Side-chain swaps in a minibinder against chromophore lyase CpcT/CpeT 1

The target is chromophore lyase CpcT/CpeT 1 from Gloeobacter violaceus.

Target sequence: MLSSGQSESLNQPMRMVICCLLLSTGLLAAVPSPAEQNALPATERQVEEVVTRLTGIMTTTQQAQSDAARPDVRMTTCSVQLEGDKSKAIYLYQEQTMSNNLGAPYRQRLLRIAASADGRAVESAGFKFVEAKPLAGLCAKPAAERLIAPMALDGDPTCTVRLVQAGDKYMGTTPEGGCQSNVRGAARITNEITLYKEGMDTRDRGFDAQGNQVWGAKEEPYRFRRLTP

Starting binder: DEEDERALRELAEFMNELLPDLSLAELMERAESIAREVTNVNEYASAILDFFQEQGGDVSDQYGLLMVIFELFDDDFFANL

The predicted pose of the binder on its target:
Amino acid sequence: MLSSGQSESLNQPMRMVICCLLLSTGLLAAVPSPAEQNALPATERQVEEVVTRLTGIMTTTQQAQSDAARPDVRMTTCSVQLEGDKSKAIYLYQEQTMSNNLGAPYRQRLLRIAASADGRAVESAGFKFVEAKPLAGLCAKPAAERLIAPMALDGDPTCTVRLVQAGDKYMGTTPEGGCQSNVRGAARITNEITLYKEGMDTRDRGFDAQGNQVWGAKEEPYRFRRLTP
Amino acid sequence: DEEDERALRELAEFMNELLPDLSLAELMERAESIAREVTNVNEYASAILDFFQEQGGDVSDQYGLLMVIFELFDDDFFANL
């Protein structure tokens, strides 16, 4: 009677079971790479900050009071839900009006705010609407009623702004070479954005097909400042 | 004066690209009429945008129209009418 057979029997089945369980547990418990972990918290915080700074009411009223050649406009932005969207992106409805004509927006966009694929920036992708006029005043509605159907969007975004944190602000521009346009001889338009806690500065310029600037010569940006403290 | 007439014509020509069903003459007359009804460039821009919308203008063109108005006009234009 030798105990060697019992020892082999017990050792082999338990070692196989332990190895299989450990391999299964190890595979299921795989931890994201250090780069993925380090990027997610900071980029998610930056997305939330950009959303917070864009949300609400801003005006150029102070600038227009000191410079008679400047527009007095209102930018109103609120969170909305894009129906059927399962992503972590945040959607903002934004409308711009003359301050003296709040019922007639001259620009309306859905903005998709999300981390860039490389995790180094916040992207603001602007969608146009098939029919924008019925959406006027959407931000005055209760949050539960702020729903956008995907069918309401007119194609894919064509001009995504990439916002990078620079100290206490976010800075961004339209893609390299600008966005396609037809305005006053411009083949391409650029927009430069600086986003603060208290507001946003923007500068638009138009360029012809040869890259010559054809309008937007003013050096001073449009200065949007928050209406509420 | 010649600068004022050029600004109105440039605006009317730009609007005619966006509203091809109206003639340049109709747009010139409307741009002049609105200019006589307002006292500053912000009132003018609002009134031109209202007119543009009333004519079935594409909402996607309104931002460009606003920019054109503020490049062509300032408050001094209306003070001299």
């Amino acid at each position: 009677m030798l105990s060697s057979g019992q020892s082999e029997s017990l050792n082999q089945p338990m070692r196989m079971v332990i190895c299989c369980l450990l391999l299964s547990t190890g595979l299921l418990a795989a931890v994201p790479s250090p780069a993925e972990q380090n990027a997610l918290p900071a980029t998610e915080r930056q997305v939330e900050e950009v959303v917070t700074r864009l949300t609400g009411i801003m005006t150029t009223t102070q600038q227009a009071q000191s410079d008679a050649a400047r527009p007095d406009v209102r930018m109103t932005t609120c969170s909305v839900q894009l129906e059927g969207d399962k992503s972590k992106a945040i959607y903002l409805y934004q409308e711009q009006t003359m301050s003296n004509n709040l019922g007639a927006p001259y620009r309306q966009r859905l903005l998709r705010i999300a981390a860039s694929a490389d995790g180094r920036a916040v992207e603001s992708a602007g969608f146009k609407f098939v029919e924008a006029k019925p959406l006027a005043g959407l931000c005055a509605k209760p949050a539960a009623e702020r729903l956008i159907a995907p069918m309401a969007l007119d194609g894919d975004p064509t001009c995504t702004v990439r916002l990078v944190q620079a100290g206490d602000k976010y800075m961004g521009t339209t893609p390299e070479g600008g966005c396609q346009s037809n305005v006053r001889g411009a083949a391409r338009i650029t927009n430069e954005i600086t986003l603060y806690k208290e507001g946003m500065d923007t500068r638009d310029r138009g360029f012809d097909a040869q890259g010559n600037q054809v309008w937007g010569a003013k050096e001073e940006p449009y200065r949007f400042r928050r209406l509420t403290p | 004066d010649e600068e004022d007439e050029r600004a109105l014509r440039e605006l009317a020509e730009f609007m005619n690209e966006l509203l091809p069903d109206l003639s340049l003459a109709e747009l010139m007359e409307r741009a002049e009429s609105i200019a006589r009804e307002v006292t500053n460039v912000n009132e003018y821009a609002s009134a031109i945008l209202d007119f543009f919308q009333e004519q079935g203008g594409d909402v996607s063109d309104q931002y460009g129209l606003l920019m054109v108005i503020f490049e062509l006009f300032d408050d001094d234009f209306f003070a001299n009418l």

Every structure and outcome here is a computed prediction, not a measurement.

The first variant is p.Tyr63Trp/p.Phe70Asp. Binder Tyr63 touches target Tyr106 and Arg107 and hydrogen-bonds to Asp204, while binder Phe70 covers target Ala69, Arg70, Pro71 and Met98. The prediction is no gain, no loss, so the starting binder remains the reference, the best design so far, on which each variant is built. Trp63 spreads onto target Val183, Ile189 and Trp215, and Asp70 forms salt bridges with target Arg70 and Lys218. These gains may offset losing the Asp204 hydrogen bond and some Met98 packing.

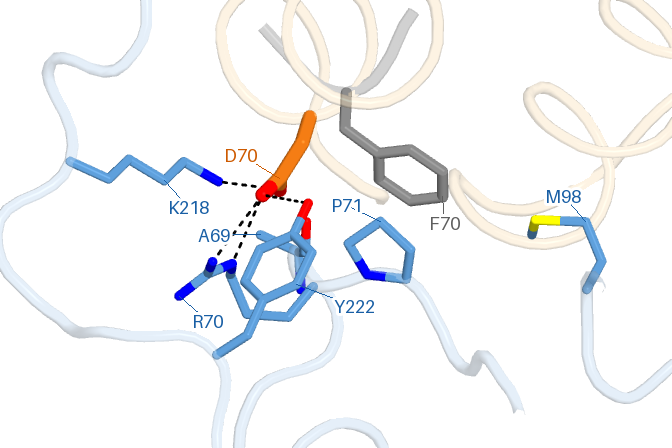
The p.Phe70Asp swap near target Arg70, Pro71, Met98 and Lys218, with the old side chain gray, the new one orange and target residues blue. These views use one predicted model apiece and draw its polar contacts as dashes; the description keeps to bonds found in a majority of the models.

In p.Ser46Phe/p.Val59Met, the original serine touches target Met98 and hydrogen-bonds to Asn100 and Asn101, while the valine grazes target Tyr106. Following these swaps, the binder is predicted to bind far more weakly. It cannot be placed reliably on the target. A ring may not fit the serine's polar niche, though either swap could be responsible.

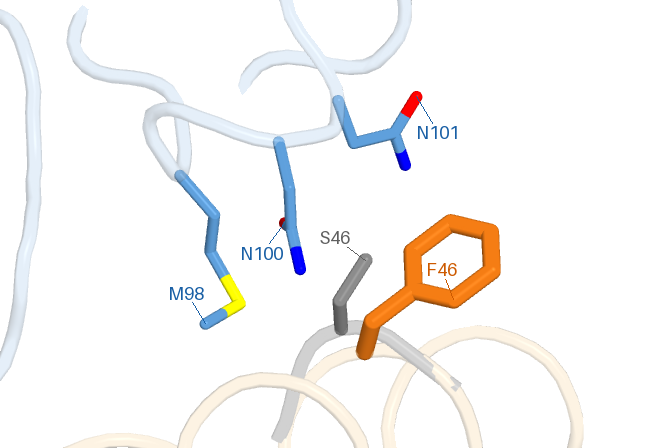
The p.Ser46Phe swap with target Met98, Asn100 and Asn101.

The p.Asp75Phe variant replaces an aspartate resting against target Ala68. In the model, it is probably a weaker binder than the reference. Phe75 reaches target Pro71 and Tyr222, the binder shifts, and its Tyr63 leaves target Asp204. Accommodating the ring may cost that distant hydrogen bond.

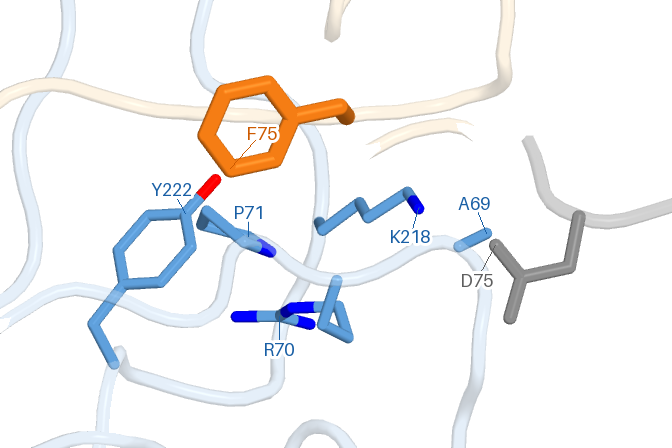
The p.Asp75Phe swap near target Pro71 and Tyr222, with the old binder overlaid on the new pose.

The p.Asp50His/p.Phe70Trp variant changes an aspartate hydrogen-bonded to target Asn101 and the ring covering target Pro71 and Met98. With both in place, predicted engagement is worse than the reference's. His50 finds no lasting partner, and Trp70 gains target Val73 but leaves Ala69 and Arg70. Binder Ser46 also loses its bond to target Asn100, so a weakened polar patch is one plausible cause.

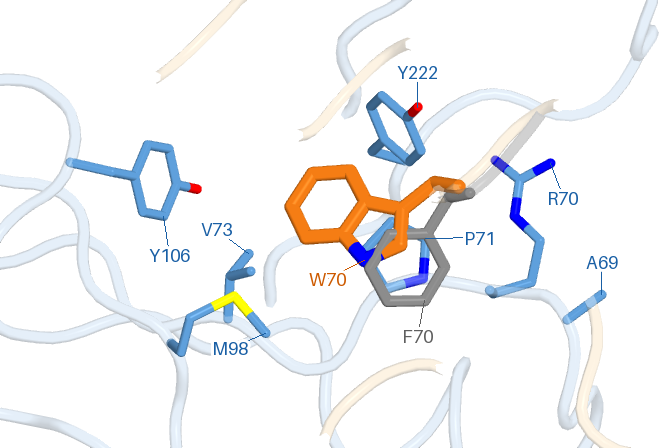
The p.Phe70Trp swap with target Pro71, Val73 and Met98.

In p.Gln62Phe/p.Tyr63Thr, both original residues lie against target Tyr106, and the tyrosine also bonds to target Asp204. Computationally, this variant binds comparably to the reference. Phe62 keeps the Tyr106 contact, Thr63 hydrogen-bonds to that residue's backbone, and a shift brings binder Met67 onto target Val183 and Arg184. The new contacts may compensate for the missing tyrosine.

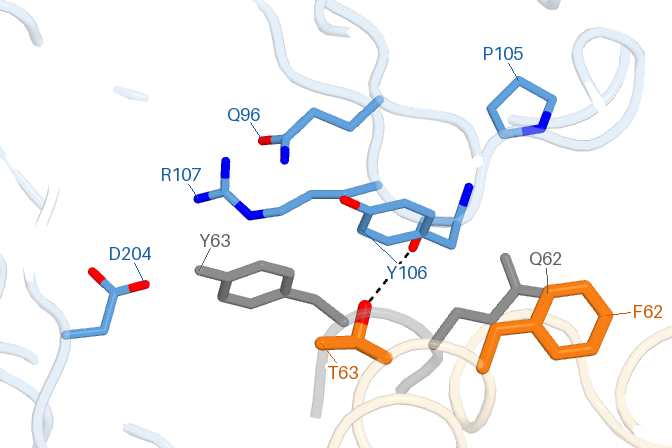
The p.Gln62Phe/p.Tyr63Thr swaps with target Tyr106, Arg107 and Asp204.

The p.Gln62Val/p.Met67Ser variant alters residues touching target Tyr106 and Trp215, respectively. It is predicted to bind worse and is dropped. Val62 still meets Tyr106, but Ser67 trades Trp215 for a hydrogen bond to the target's Gly216 backbone, and binder Tyr63 loses its Tyr106 packing and Asp204 bond. Serine may be too small to replace methionine's nonpolar surface.

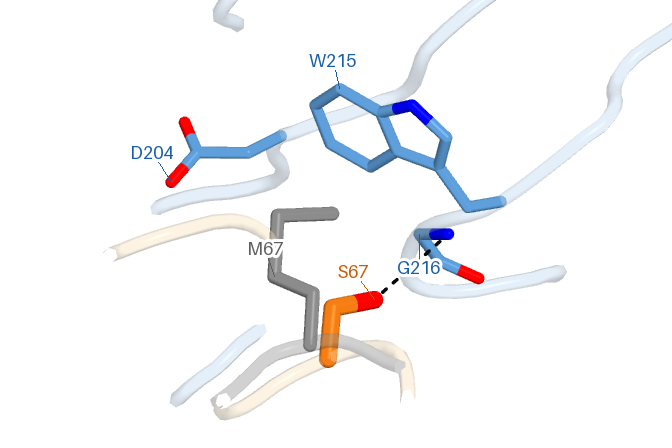
The p.Met67Ser swap with target Asp204, Trp215 and Gly216.

In p.Val41Leu/p.Glu43Leu, the old side chains only brush target Ala68 and Asn100, respectively. Following these swaps, modelled binding is about as strong as before. Both leucines stay at the fringe, probably burying too little surface to matter.

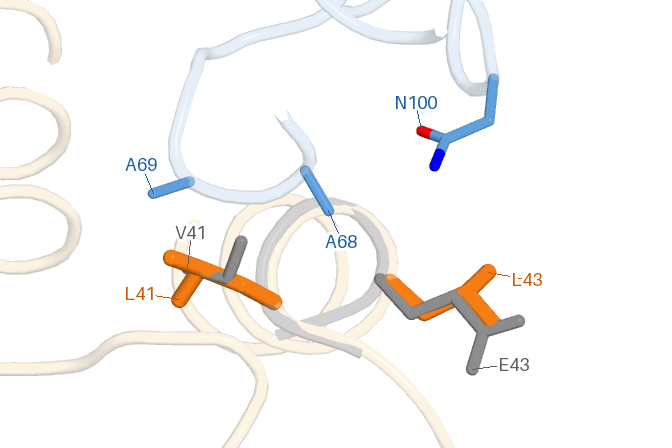
The p.Val41Leu/p.Glu43Leu swaps with target Ala68, Ala69 and Asn100.

The p.Glu43Gln variant neutralizes that same glutamate beside target Asn100. It is predicted to be neither stronger nor weaker than the reference. Gln43 likewise just skims Asn100, suggesting that charge here matters little.

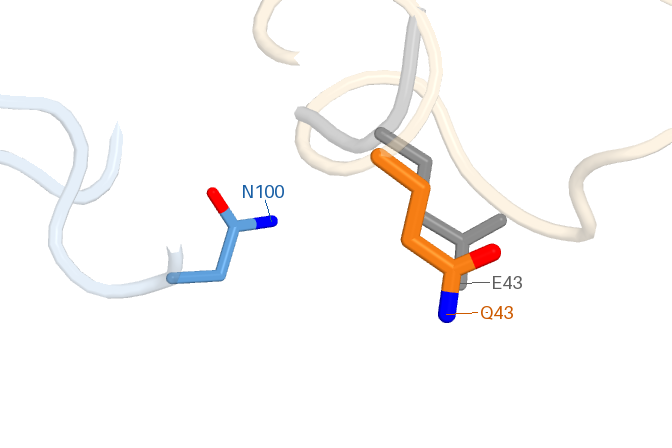
The p.Glu43Gln swap with target Asn100.

The p.Gln62Met/p.Ala79Glu variant changes the glutamine on target Tyr106 and an alanine without a regular target partner. With these in place, predicted engagement is better, and this becomes the reference. Met62 stays on Tyr106, and Glu79 makes no persistent contact. Methionine may suit an aromatic neighbor, but the contacts do not reveal which swap helps.

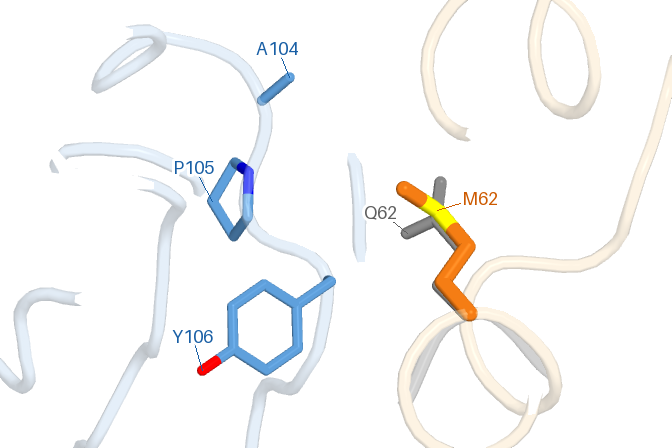
The p.Gln62Met swap with target Ala104, Pro105 and Tyr106.

Next, p.Leu66Gln replaces a leucine lying against target Met98 and Tyr106. Computationally, this variant binds more favorably and becomes the reference. Gln66 retains only Tyr106, and binder Glu10 loses a salt bridge to target Arg184, so the contacts leave the gain unexplained.

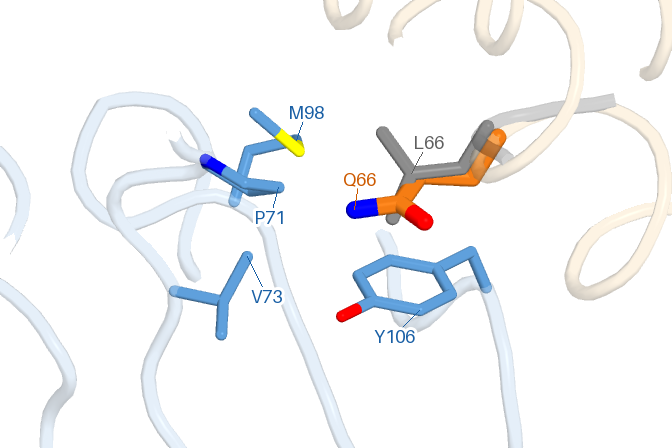
The p.Leu66Gln swap with target Pro71, Met98 and Tyr106.

In p.Phe14Tyr/p.Asn42Gln, the phenylalanine touches target Val183 and Arg184. The asparagine hydrogen-bonds to the target backbone at Arg70 and Asp72 and also touches Pro71 and Met98. The variant is a keeper, predicted to bind slightly better, and both swaps join the reference. Tyr14 retains Arg184, while Gln42 retains only its packing and backbone bond with Asp72. Neither gains a partner, so the source of the small improvement is unclear.

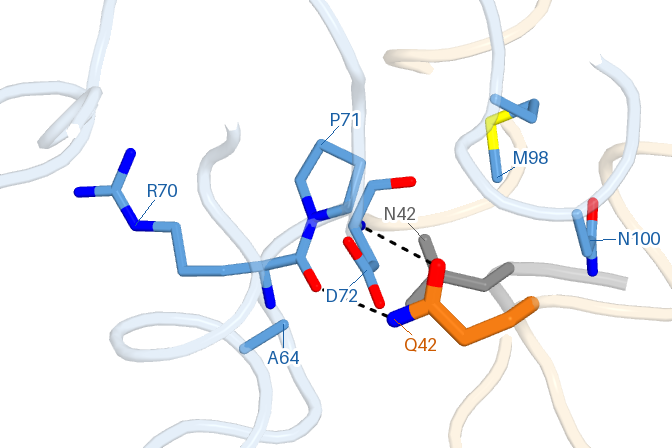
The p.Asn42Gln swap with target Arg70, Pro71, Asp72 and Met98.

The p.Gln42Lys/p.Gln66Trp variant replaces one glutamine bonded to target Asp72 and another that now sits against target Pro71, Met98 and Tyr106. Following these swaps, predicted binding is far weaker, and no trustworthy complex emerges. Lysine may disrupt the backbone bond, or tryptophan may overcrowd its site.

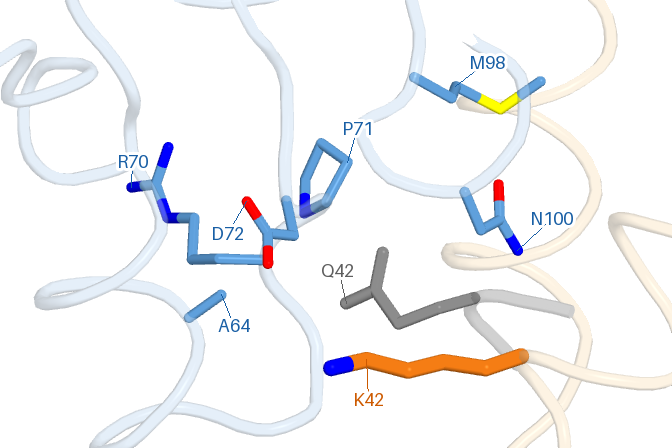
The p.Gln42Lys swap with target Arg70, Pro71 and Asp72.

The p.Glu32Arg/p.Gln42Asn variant reverses a charge with no stable target contact and shortens the amide bonded to target Asp72. It is computed to be a weaker binder than the reference. Asn42 keeps the backbone bond but leans on target Met98 instead of Asp72, and binder Gln66 loses target Pro71. The longer amide may fit better, although Arg32 could also be responsible.

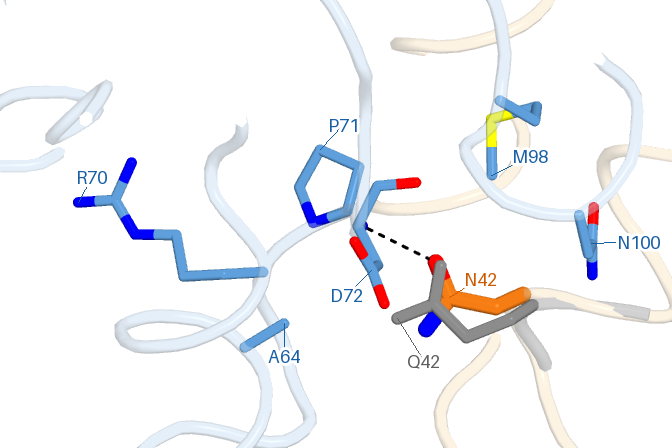
The p.Gln42Asn swap with target Pro71, Asp72 and Met98.

In p.Ala45Met/p.Met67Tyr, the alanine grazes target Met98 and the methionine lies along target Arg184 and Trp215. With both swaps in place, predicted engagement is far worse than the reference's. The binder's placement becomes uncertain, so crowding by either larger side chain is only a guess.

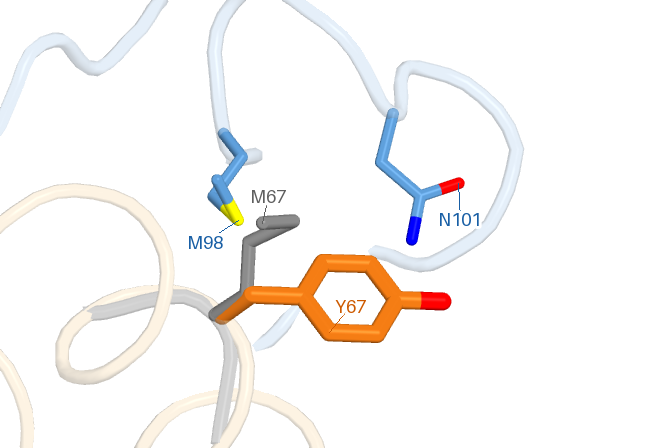
The p.Met67Tyr swap with target Met98 and Asn101, the old binder overlaid on the new pose.

The p.Gln66Leu variant restores leucine where glutamine touches target Pro71, Met98 and Tyr106. Computationally, it binds comparably to the reference, which keeps Gln66. Leucine meets the same partners, and binder Ser46 regains target Met98 and Asn101. Glutamine's earlier advantage may therefore depend on the surrounding sequence.

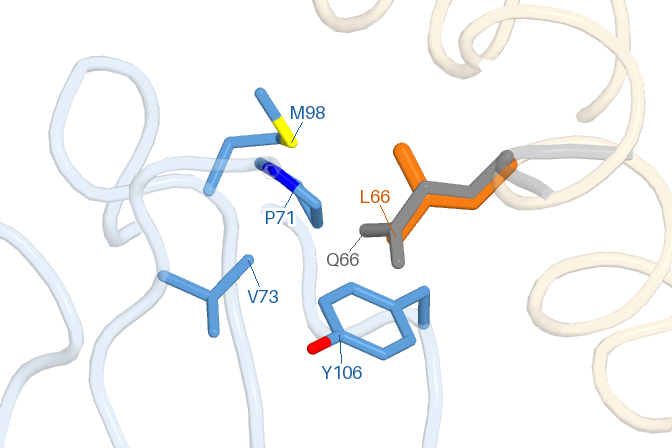
The p.Gln66Leu swap with target Pro71, Met98 and Tyr106.

The p.Gln66Phe/p.Met67Leu variant changes that same glutamine and the methionine on target Arg184 and Trp215. It is predicted to bind worse and is discarded. Phe66 adds target Val73, Leu67 loses Arg184, and binder Ser46 switches its hydrogen bond from target Asn100 to Asn101. The ring may be too bulky, or branched leucine may lack methionine's reach.

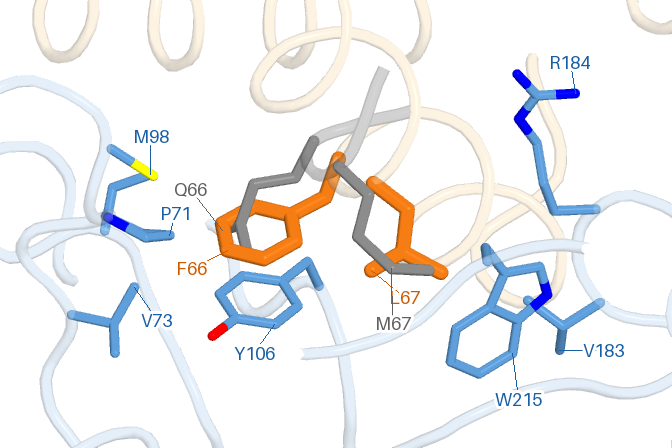
The p.Gln66Phe/p.Met67Leu swaps with target Val73, Tyr106, Arg184 and Trp215.

In p.Met62Gln/p.Gln66Leu, two binder residues touching target Tyr106 return to their starting identities. Following these swaps, modelled binding is about as strong as before, and the reference stands. Both still touch Tyr106, while binder Leu49 gains that partner and binder Ser46 regains target Met98 and Asn101. Neither Met62 nor Gln66 seems essential in this background.

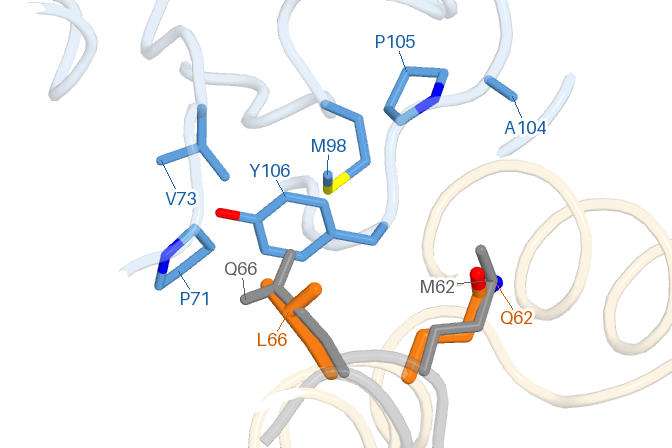
The p.Met62Gln/p.Gln66Leu swaps with target Pro71, Met98 and Tyr106.

The best design overall carries p.Phe14Tyr/p.Asn42Gln/p.Gln62Met/p.Leu66Gln/p.Ala79Glu. It is predicted to bind far better than the starting binder, with a confidently modelled interface.

Final binder: DEEDERALRELAEYMNELLPDLSLAELMERAESIAREVTNVQEYASAILDFFQEQGGDVSDMYGLQMVIFELFDDDFFENL

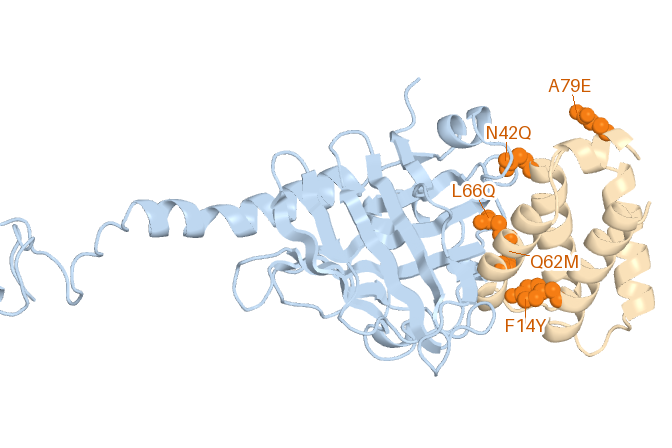
The final complex, with the target pale blue, the binder pale orange and side chains that differ from the start as orange spheres.

The predictions favor a binder that covers target Pro71, Met98 and Tyr106, here using Leu49, Met62, Gln66 and Phe70. Methionine or glutamine serves at binder position 62, and glutamine or leucine at 66. Target Arg184 is met by binder Tyr14, Val68, a salt bridge from Glu71 and the long, flexible Met67, which also reaches target Trp215. Every variant replacing that methionine fares worse, though each carries a second swap.

Around this packing, the predictions favor hydrogen bonds from binder Gln42 to the target's Asp72 backbone, and from the small, polar binder residues Ser46 and Asp50 to target Asn100 and Asn101. Binder Tyr63 bonds to target Asp204, but both it and Phe70 appear replaceable when other contacts compensate. The swaps at binder positions 41 and 43 offer no predicted benefit. Phenylalanine at 75 is probably best avoided. On the less direct evidence of paired swaps, so are bulky side chains at 45 and 46, lysine at 42 and aromatic rings at 66.